The target was a glycosyl transferase from the Klebsiella/Raoultella group, or possibly one domain of that enzyme. Its binding site was broad and largely helical, with aromatic and aliphatic patches bordered by lysines and arginines.

Target sequence: MKIYIKKIIKTSRIDIFKKGGIYTFLNPVSYLQLRKTNLLDGFTGVFCDGGVLVKFINFFYREKLERFSFDMTSLAPMVFQYAVKNHKSIYIIGSDELSVDKAKKVIEGSYPGIFIIGHRHGYFKNEEELISVANGIMKQNVDIVIAGMGCGLQEKFLLELKSQGFGKLAFTCGGFFHQLSMSGNAYYPTWINRFNLRFVYRMVKEKHTRLRYIRAGILFPILFIYDLISG

The starting design was an 87-residue minibinder: MLRKVTLDTLREFFEEEGMSDMLEAMLEVLSSPSEILDAIKAIADGDDYDLLYDFLIDPDGPFAEELTPAEREYRRSPFYRSIKRRR

Computed backbone of the complex, before any changes:
């Protein structure tokens, strides 16, 4: 795991638009899922996502990293603005069909002149389909690929693109397309928005989040310290 | 460049970040019955990836409420589960 932390530190100094390559994000939950894998070895860079993980890295590695996420508060606007200004094509893949279709429309509405050349849901029946879908993207000569399929699968997909010769720019984005699909009215009925019930709806949905994150939060710091000690 | 891990450095970090309760909870877990410690060690050594899957990433687990029904069903698929078992 220390190798991935060092990759995060190096990534903070990369001009991603000049260097290109494939990029993913690490937070406390994906740290736990990926810490024993070699999945990130083939990535050009890894960003630190999540304020908790950033604090641990900065203290124990004596760094001054910033948090970066593929969302509308961090990297996504920079990538979309770059694509508009430089006339770059984008392929988005992930989530279910309805969510990614809505996310495409939200992005197009927010960034006039953006070129989303294609979109697809992120479900694969088998390895052969994953390889075939990656090949289809390669044939379109896409400039930017954004993959939101959940931890592990999205990284595997970008590694497959790279193995087929993808040399431009790609990011994983986790649940970004689903989150964008909810920013339209598809997830929040109009009467909820009118009565400002979106806040209440989110609170009800997240009322047990504290217990779930406490459990994950306890395992993360234990294993982060274990990884520091065990070398 | 790594900070040395000691009780003093742990207290410094967790107090500075306002997470002293988290440090206390960590120390309490590490004093728990052997079944809990054995499960944590198995996860830490990578010997029980299925336990981690069942706890953190299971579509029926504590994080499942953030998934669409289609995404929950996909996470049960043999292909998706085989990806999580491969490193």
């Amino acid at each position: 795991m220390k190798i991935y932390i060092k990759k995060i530190i190096k990534t903070s100094r990369i001009d991603i638009f000049k260097k290109g390559g494939i990029y993913t994000f690490l937070n406390p939950v994906s740290y736990l899922q990926l810490r024993k894998t070699n999945l990130l070895d083939g990535f050009t860079g890894v960003f630190c996502d999540g304020g908790v993980l950033v604090k641990f890295i900065n203290f124990f590695y004596r760094e001054k990293l910033e948090r970066f996420s593929f969302d509308m508060t961090s990297l996504a606007p920079m990538v979309f603005q770059y694509a508009v200004k430089n006339h770059k094509s984008i392929y988005i893949i992930g989530s279910d069909e309805l969510s990614v279709d809505k996310a495409k429309k939200v992005i197009e509405g927010s960034y006039p002149g953006i070129f989303i050349i294609g979109h697809r849901h992120g479900y694969f029946k088998n390895e052969e389909e994953l390889i075939s879908v990656a090949n289809g993207i390669m044939k379109q000569n896409v400039d930017i690929v954004i993959a939101g399929m959940g931890c592990g699968l999205q990284e595997k997909f970008l590694l497959e693109l790279k193995s087929q010769g993808f040399g431009k720019l790609a990011f994983t984005c986790g649940g970004f397309f689903h989150q964008l699909s909810m920013s339209g009215n598809a997830y929040y009925p109009t009467w909820i928005n009118r009565f400002n019930l979106r806040f209440v709806y989110r609170m009800v949905k997240e009322k047990h989040t504290r217990l779930r994150y406490i459990r994950a939060g306890i395992l993360f710091p234990i294993l982060f310290i274990y990884d520091l000690i065990s070398g | 460049m790594l900070r040395k891990v000691t009780l003093d450095t742990l207290r410094e970090f967790f107090e500075e970040e306002g997470m002293s309760d988290m440090l206390e909870a960590m120390l309490e877990v590490l004093s728990s019955p052997s079944e809990i410690l054995d499960a944590i060690k198995a996860i830490a050594d990578g010997d029980d990836y299925d336990l981690l899957y069942d706890f953190l990433i299971d579509p029926d687990g504590p994080f499942a409420e953030e998934l669409t029904p289609a995404e929950r069903e996909y996470r049960r698929s043999p292909f998706y589960r085989s990806i999580k078992r491969r490193r």

All structures and binding outcomes described here were computed, and none was measured at the bench.

In the starting model, the binder's N-terminal loop and helix 1 lay against target F56, F59 and F60, while helix 2 covered target I218, P221 and I222. Helices 3 and 4 met the region around target L32 and R35, and helices 5 and 6 gathered around target L153. Each design was compared with the parent sequence, meaning the best one found up to that point.

Binding after I40M was predicted to be weaker. In helix 3, I40 had only grazed target I222 and L223, whereas methionine packed against I222, I225 and Y226. The binder shifted, however, losing hydrogen bonds to target R35 and Y226. The longer side chain probably made room for itself at its neighbours' expense, and it was not kept.

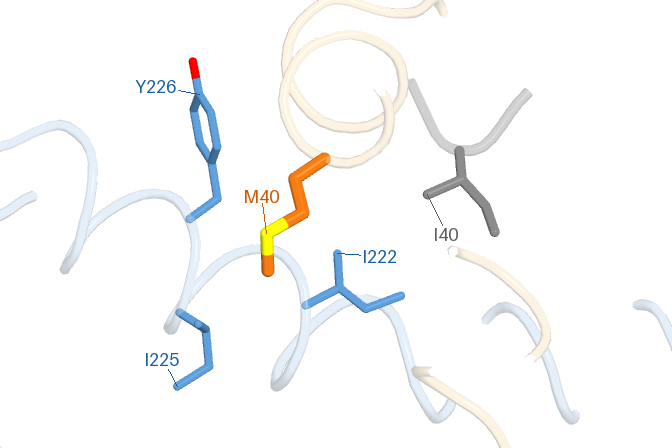
I40M beside target I222, I225 and Y226, with the old binder overlaid on the new pose, the old side chain gray, the new one orange and target residues blue. Dashes in these pictures mark polar contacts in a single prediction; the discussion ignores those that don't recur across predictions.

Together, M26R and F79A were expected to weaken the complex greatly. M26 in helix 2 had rested on target P221 and I222, and F79 in helix 6 had covered target F124 through E127 and L130. The design could not be placed reliably on the target, so its contacts were unknown. Either a charge on a nonpolar patch or the loss of a broad ring could have been responsible.

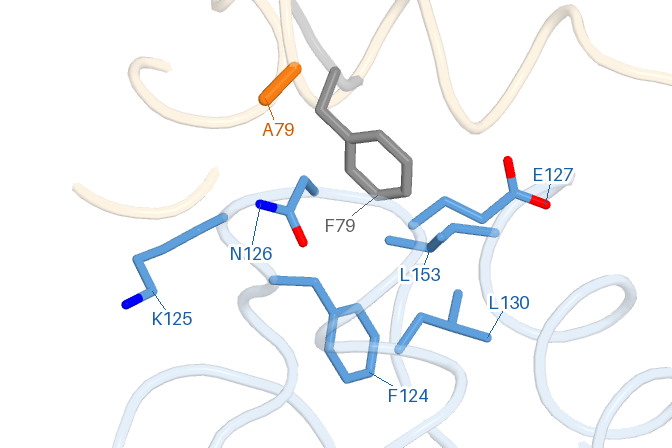
F79A with target F124, K125, N126, E127, L130 and L153.

For L30F with Y74W, the prediction was sharply reduced binding. L30 in helix 2 had brushed target I222, while Y74 in helix 5 had packed against target Y123 and L153 and hydrogen-bonded to the backbone of F124. No dependable bound arrangement emerged. Both changes added bulk, and tryptophan lacks the tyrosine hydroxyl, so crowding or a lost hydrogen bond was plausible.

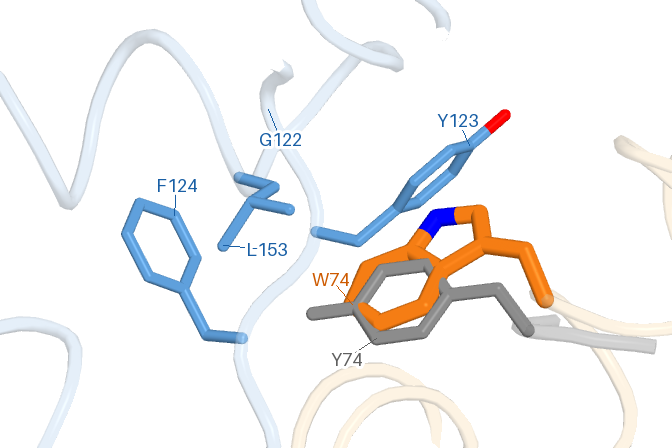
Y74W with target G122, Y123, F124 and L153.

The D45S change was predicted to be roughly neutral for binding. D45 in helix 3 had hydrogen-bonded to target Y226, whereas serine only skimmed target K36. Elsewhere, binder L30 and F55 gained packing on target I222 and L219, respectively. The hydrogen bond was apparently either dispensable or offset by these gains, and the starting design remained the parent sequence.

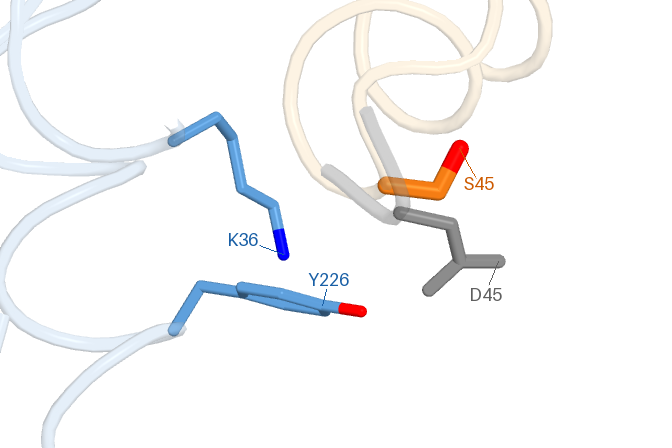
D45S with target K36 and Y226.

Binding after L2F and A25G was computed to be much weaker. L2 in the N-terminal loop had contacted target K2 and Y61, and A25 in helix 2 had sat against target I218. The new design's position was uncertain. Phenylalanine may have been too bulky, while glycine removed a contacting methyl group and may have loosened the helix.

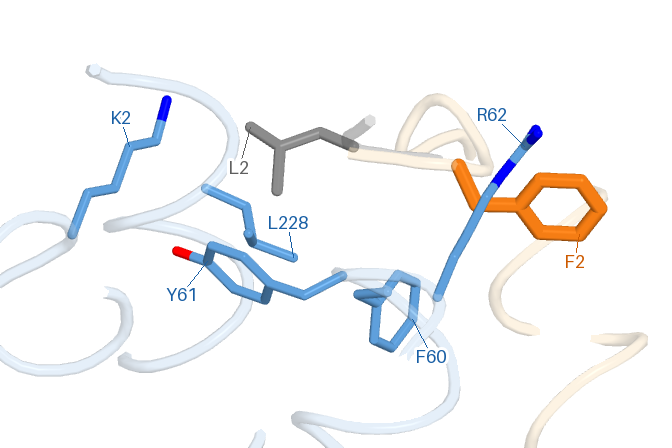
L2F overlaid on the earlier pose, near target K2, F60, Y61, R62 and L228.

E17Y combined with L52F was expected to destabilize the complex severely. E17 in helix 1 had formed a salt bridge with target K55, and L52 in helix 4 had packed against target L32. Tyrosine could not supply the negative charge, and phenylalanine may have fitted poorly in place of leucine, but without a trustworthy structure neither explanation could be checked.

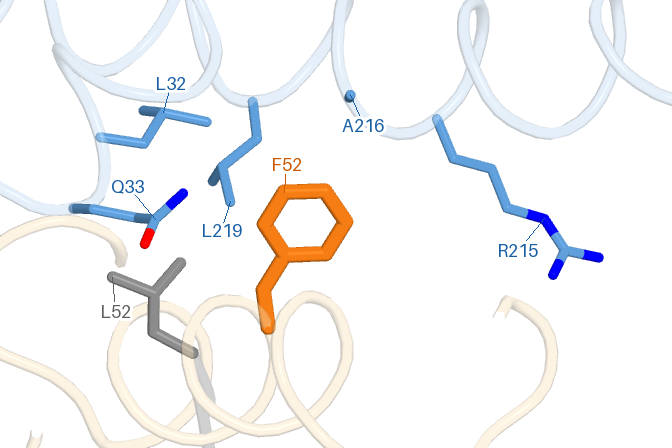
L52F overlaid on the earlier pose, near target L32, Q33, R215, A216 and L219.

For I40V with F63Y, the prediction was enhanced binding. V40 in helix 3 lightly touched target I214 and L219 as well as the I222 and L223 that isoleucine had reached. Loop residue 63 exchanged packing on target Y213 for a glancing contact with R194, and binder M22 gained target F56. A compact side chain may have suited position 40, consistent with the methionine result, but these light contacts did not clearly explain the gain. Both changes entered the parent sequence.

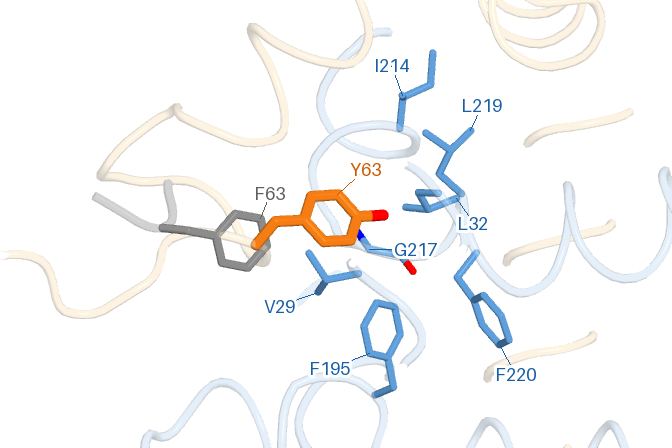
F63Y, with the old binder overlaid on the new pose, near target V29, L32, F195, I214 and F220.

The M19L and A44S changes were predicted to hurt binding badly. M19 in helix 2 had made marginal contact with target F56. A44 in helix 3 had packed against target Y226 and made a backbone hydrogen bond to R35. No convincing complex was obtained, though a hydroxyl might have been unwelcome where alanine had met an aromatic ring.

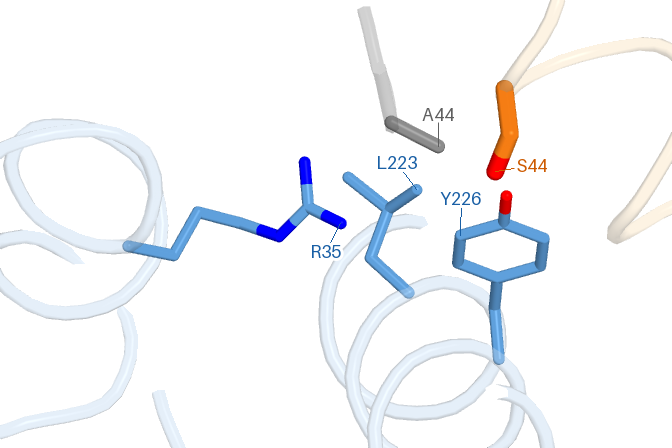
A44S with target R35, L223 and Y226.

Binding after G18P and E28L was modelled as far weaker. Neither G18, in the loop after helix 1, nor E28, in helix 2, had touched the target consistently, and the design found no clear placement, so contacts offered no explanation. Proline may have prevented a turn that the flexible glycine allowed.

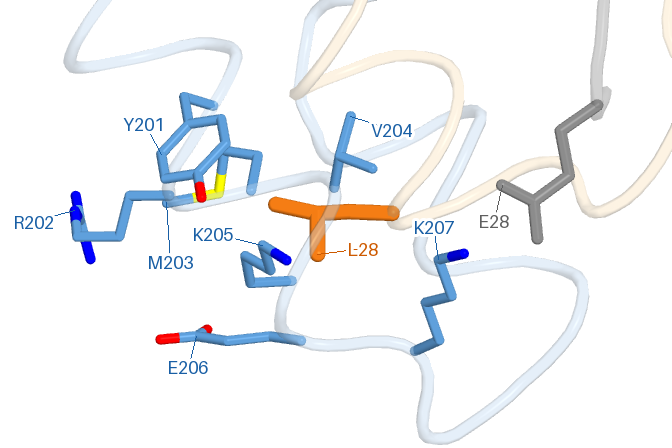
E28L overlaid on the earlier pose, near target Y201 through K207.

E12D with I36L was expected to leave the strength of the complex about unchanged. In helix 1, the shorter aspartate lost the contact that E12 had made with target F59. In helix 3, leucine kept the packing of I36 on target I214 and added R210. Contacts elsewhere were both gained and lost, perhaps balancing out, and neither change was retained.

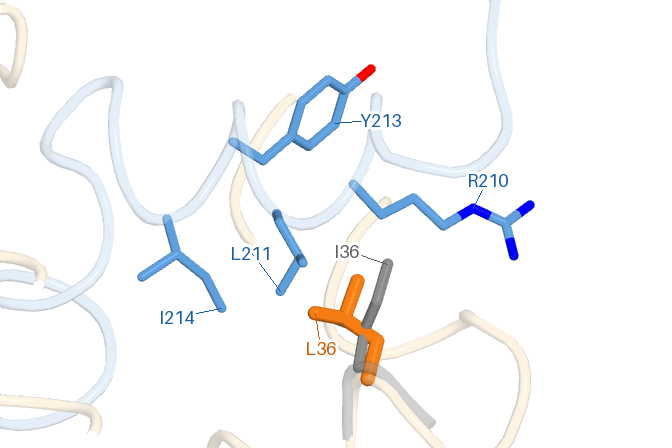
I36L with target R210, L211, Y213 and I214.

For A44S with Y63D, the calculation indicated greatly reduced binding. S44 still packed against target Y226, but its backbone hydrogen bond moved from target R35 to K36, and binder D45 lost its bond to Y226. Y63 had brushed target R194, whereas D63 had no lasting partner. Rearrangement around helix 3, or a charge replacing the loop's aromatic ring, could have caused the loss.

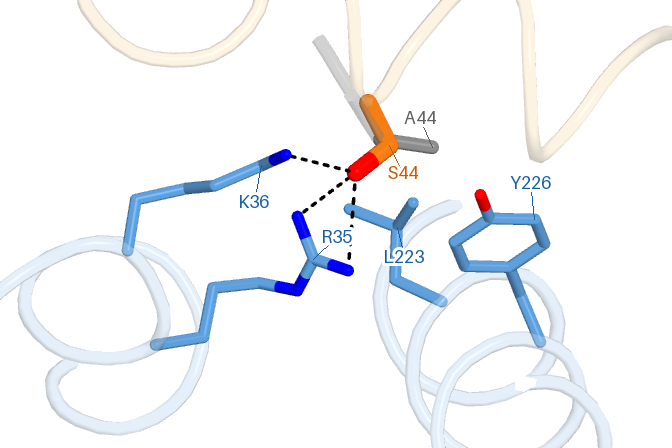
A44S with target R35, K36, L223 and Y226.

The F13L and D60A changes were predicted to impair binding severely. F13 in helix 1 had nestled among target K55, F56, F59 and F60, while loop residue D60 had no regular target contact. The design lacked a reliable binding mode. Leucine probably filled the aromatic cluster less well than phenylalanine, although D60 might also have helped shape its loop.

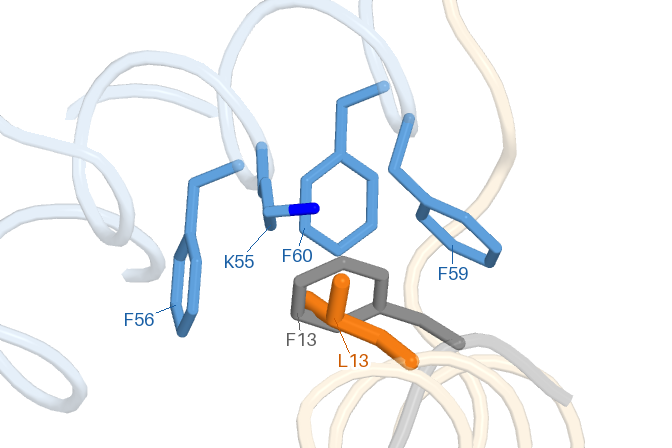
F13L with target K55, F56, F59 and F60.

Binding after G18W and E28I was predicted to be much weaker. Neither original residue had a steady target partner, and the new complex was too uncertain to interpret. Both designs that replaced this loop glycine and made position 28 nonpolar had now fared poorly, suggesting that at least one of these residues supported the binder's own fold.

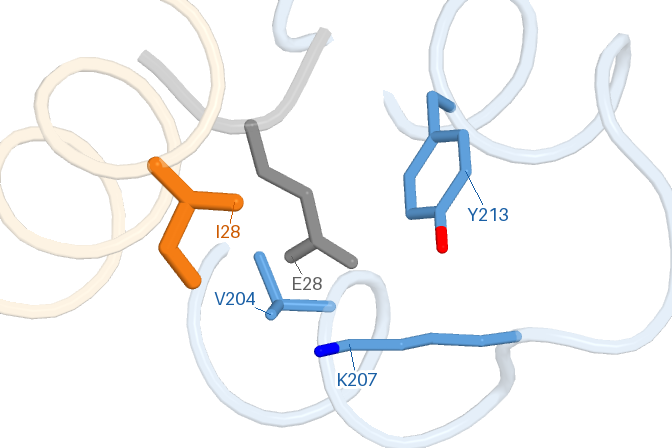
E28I overlaid on the earlier pose, near target V204, K207 and Y213.

A44S paired with E66F was expected to weaken the complex substantially. A44 had engaged target R35 and Y226, while loop residue E66 had no persistent contact, and the new side chains could not be located with confidence. Every design containing A44S had suffered a large loss, which cast suspicion on serine, although it was never tested alone.

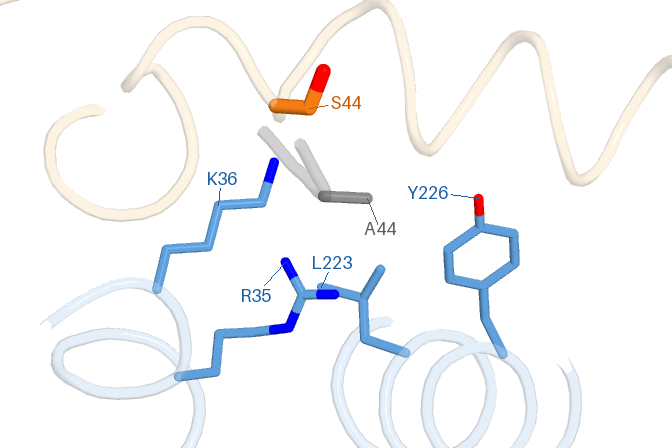
A44S beside target R35, K36, L223 and Y226.

For K84F, the prediction was improved binding. In helix 6, lysine had hydrogen-bonded to target Q33 and the backbone of C151. Phenylalanine instead packed against target Q33, L34, C151 and G152, suggesting that a flat nonpolar ring suited this surface better than a flexible charged chain. Elsewhere, the shifts included binder L51 gaining target L211 and binder F79 losing target F124 and K125. K84F was carried forward.

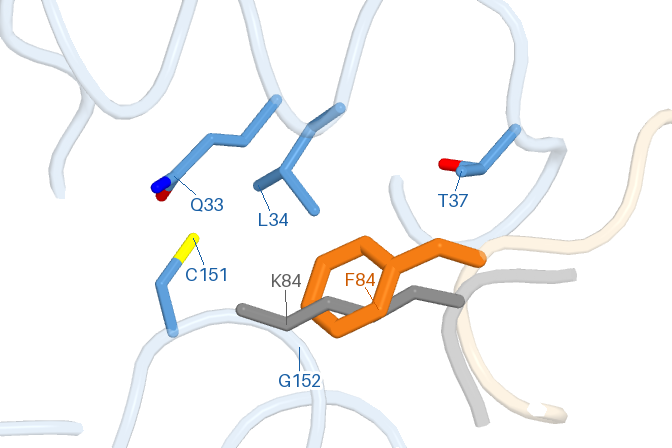
K84F with target Q33, L34, T37, C151 and G152.

The E17M and P62A changes were computed to hurt binding greatly. M17 still lay against target K55 but could not form the salt bridge. In the loop, A62 kept proline's contact with target F199 and added Y213, while binder I36 and L51 lost target Y213 and L211, respectively. The missing charge offered an explanation shared with E17Y, though losing proline's rigidity could also have mattered.

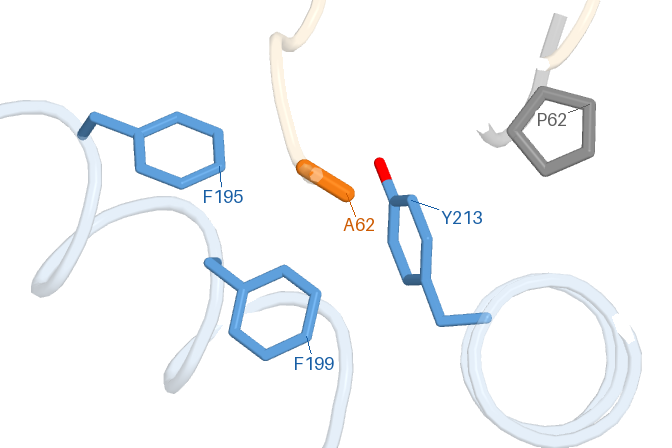
P62A, with the old binder overlaid on the new pose, near target F195, F199 and Y213.

Binding after the loop changes D58G and E66F was predicted to be stronger. Position 58 had no sustained target contact before or after. E66 had grazed target R198, whereas F66 packed against R194, as aromatic rings often do with arginine. Binder I57 gained target Q33, while F84 lost target Q33 and L34. The new ring, a more flexible loop or both may have helped, and the pair joined the parent sequence.

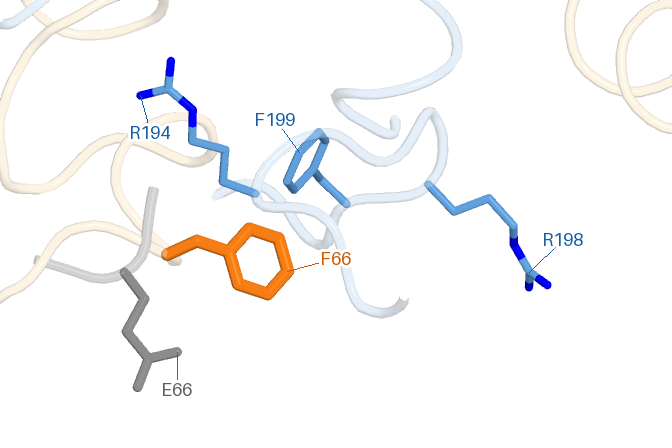
E66F with target R194, R198 and F199.

I36D with D45S, both in helix 3, was expected to leave the complex about as stable as before. Position 36 moved its packing from target I214 to Y213. S45 kept the backbone hydrogen bond to target K36 but lacked aspartate's bond to Y226. Both positions again appeared tolerant, and the parent sequence stayed as it was.

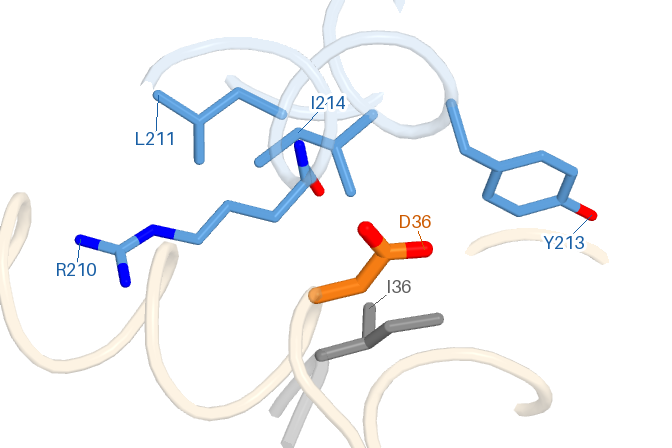
I36D with target R210, L211, Y213 and I214.

The best design carried I40V, D58G, F63Y, E66F and K84F. Its interface was modelled with confidence, and it was predicted to bind far better than the starting design.

Final sequence: MLRKVTLDTLREFFEEEGMSDMLEAMLEVLSSPSEILDAVKAIADGDDYDLLYDFLIGPDGPYAEFLTPAEREYRRSPFYRSIFRRR

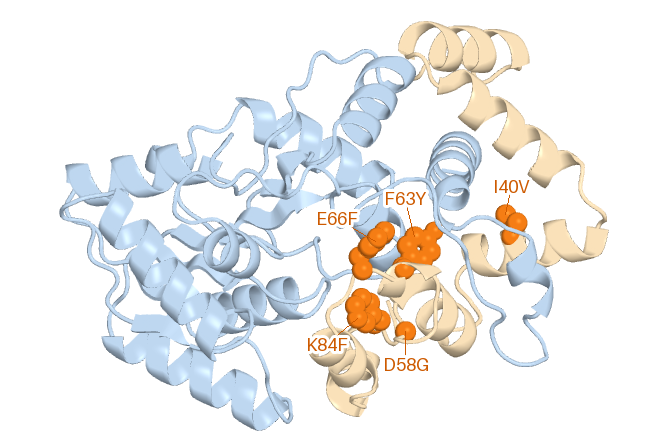
The whole final complex, with the target pale blue, the binder pale orange and the side chains that differ from the start as orange spheres.

Overall, the predictions favored a binder that spread nonpolar side chains over several target patches. Binder F13, supported by V5, L10 and F14, met the cluster of target F56, F59 and F60, with an acidic E17 paired with target K55 at its edge. Binder M26 covered target I218, P221 and I222. The aromatic binder residues Y74, F79 and Y80 surrounded target L153, and F84, the only improvement isolated as a single change, lay on target C151 and G152. The favored loops also carried rings, with Y63 finally against target V29, L32 and A216, and F66 against target R194.

In helix 3, the predictions favored compact nonpolar residues, valine at 40 and alanine at 44, while tolerating the substitutions tried at 36 and 45. They argued against methionine at 40. Less certainly, because the evidence came from paired changes, they also argued against serine at 44, arginine at 26, aspartate at 63, removing the rings at 13 or 79, enlarging Y74, neutralizing E17, or replacing G18 and E28 together, even though those last residues made no steady contact with the target.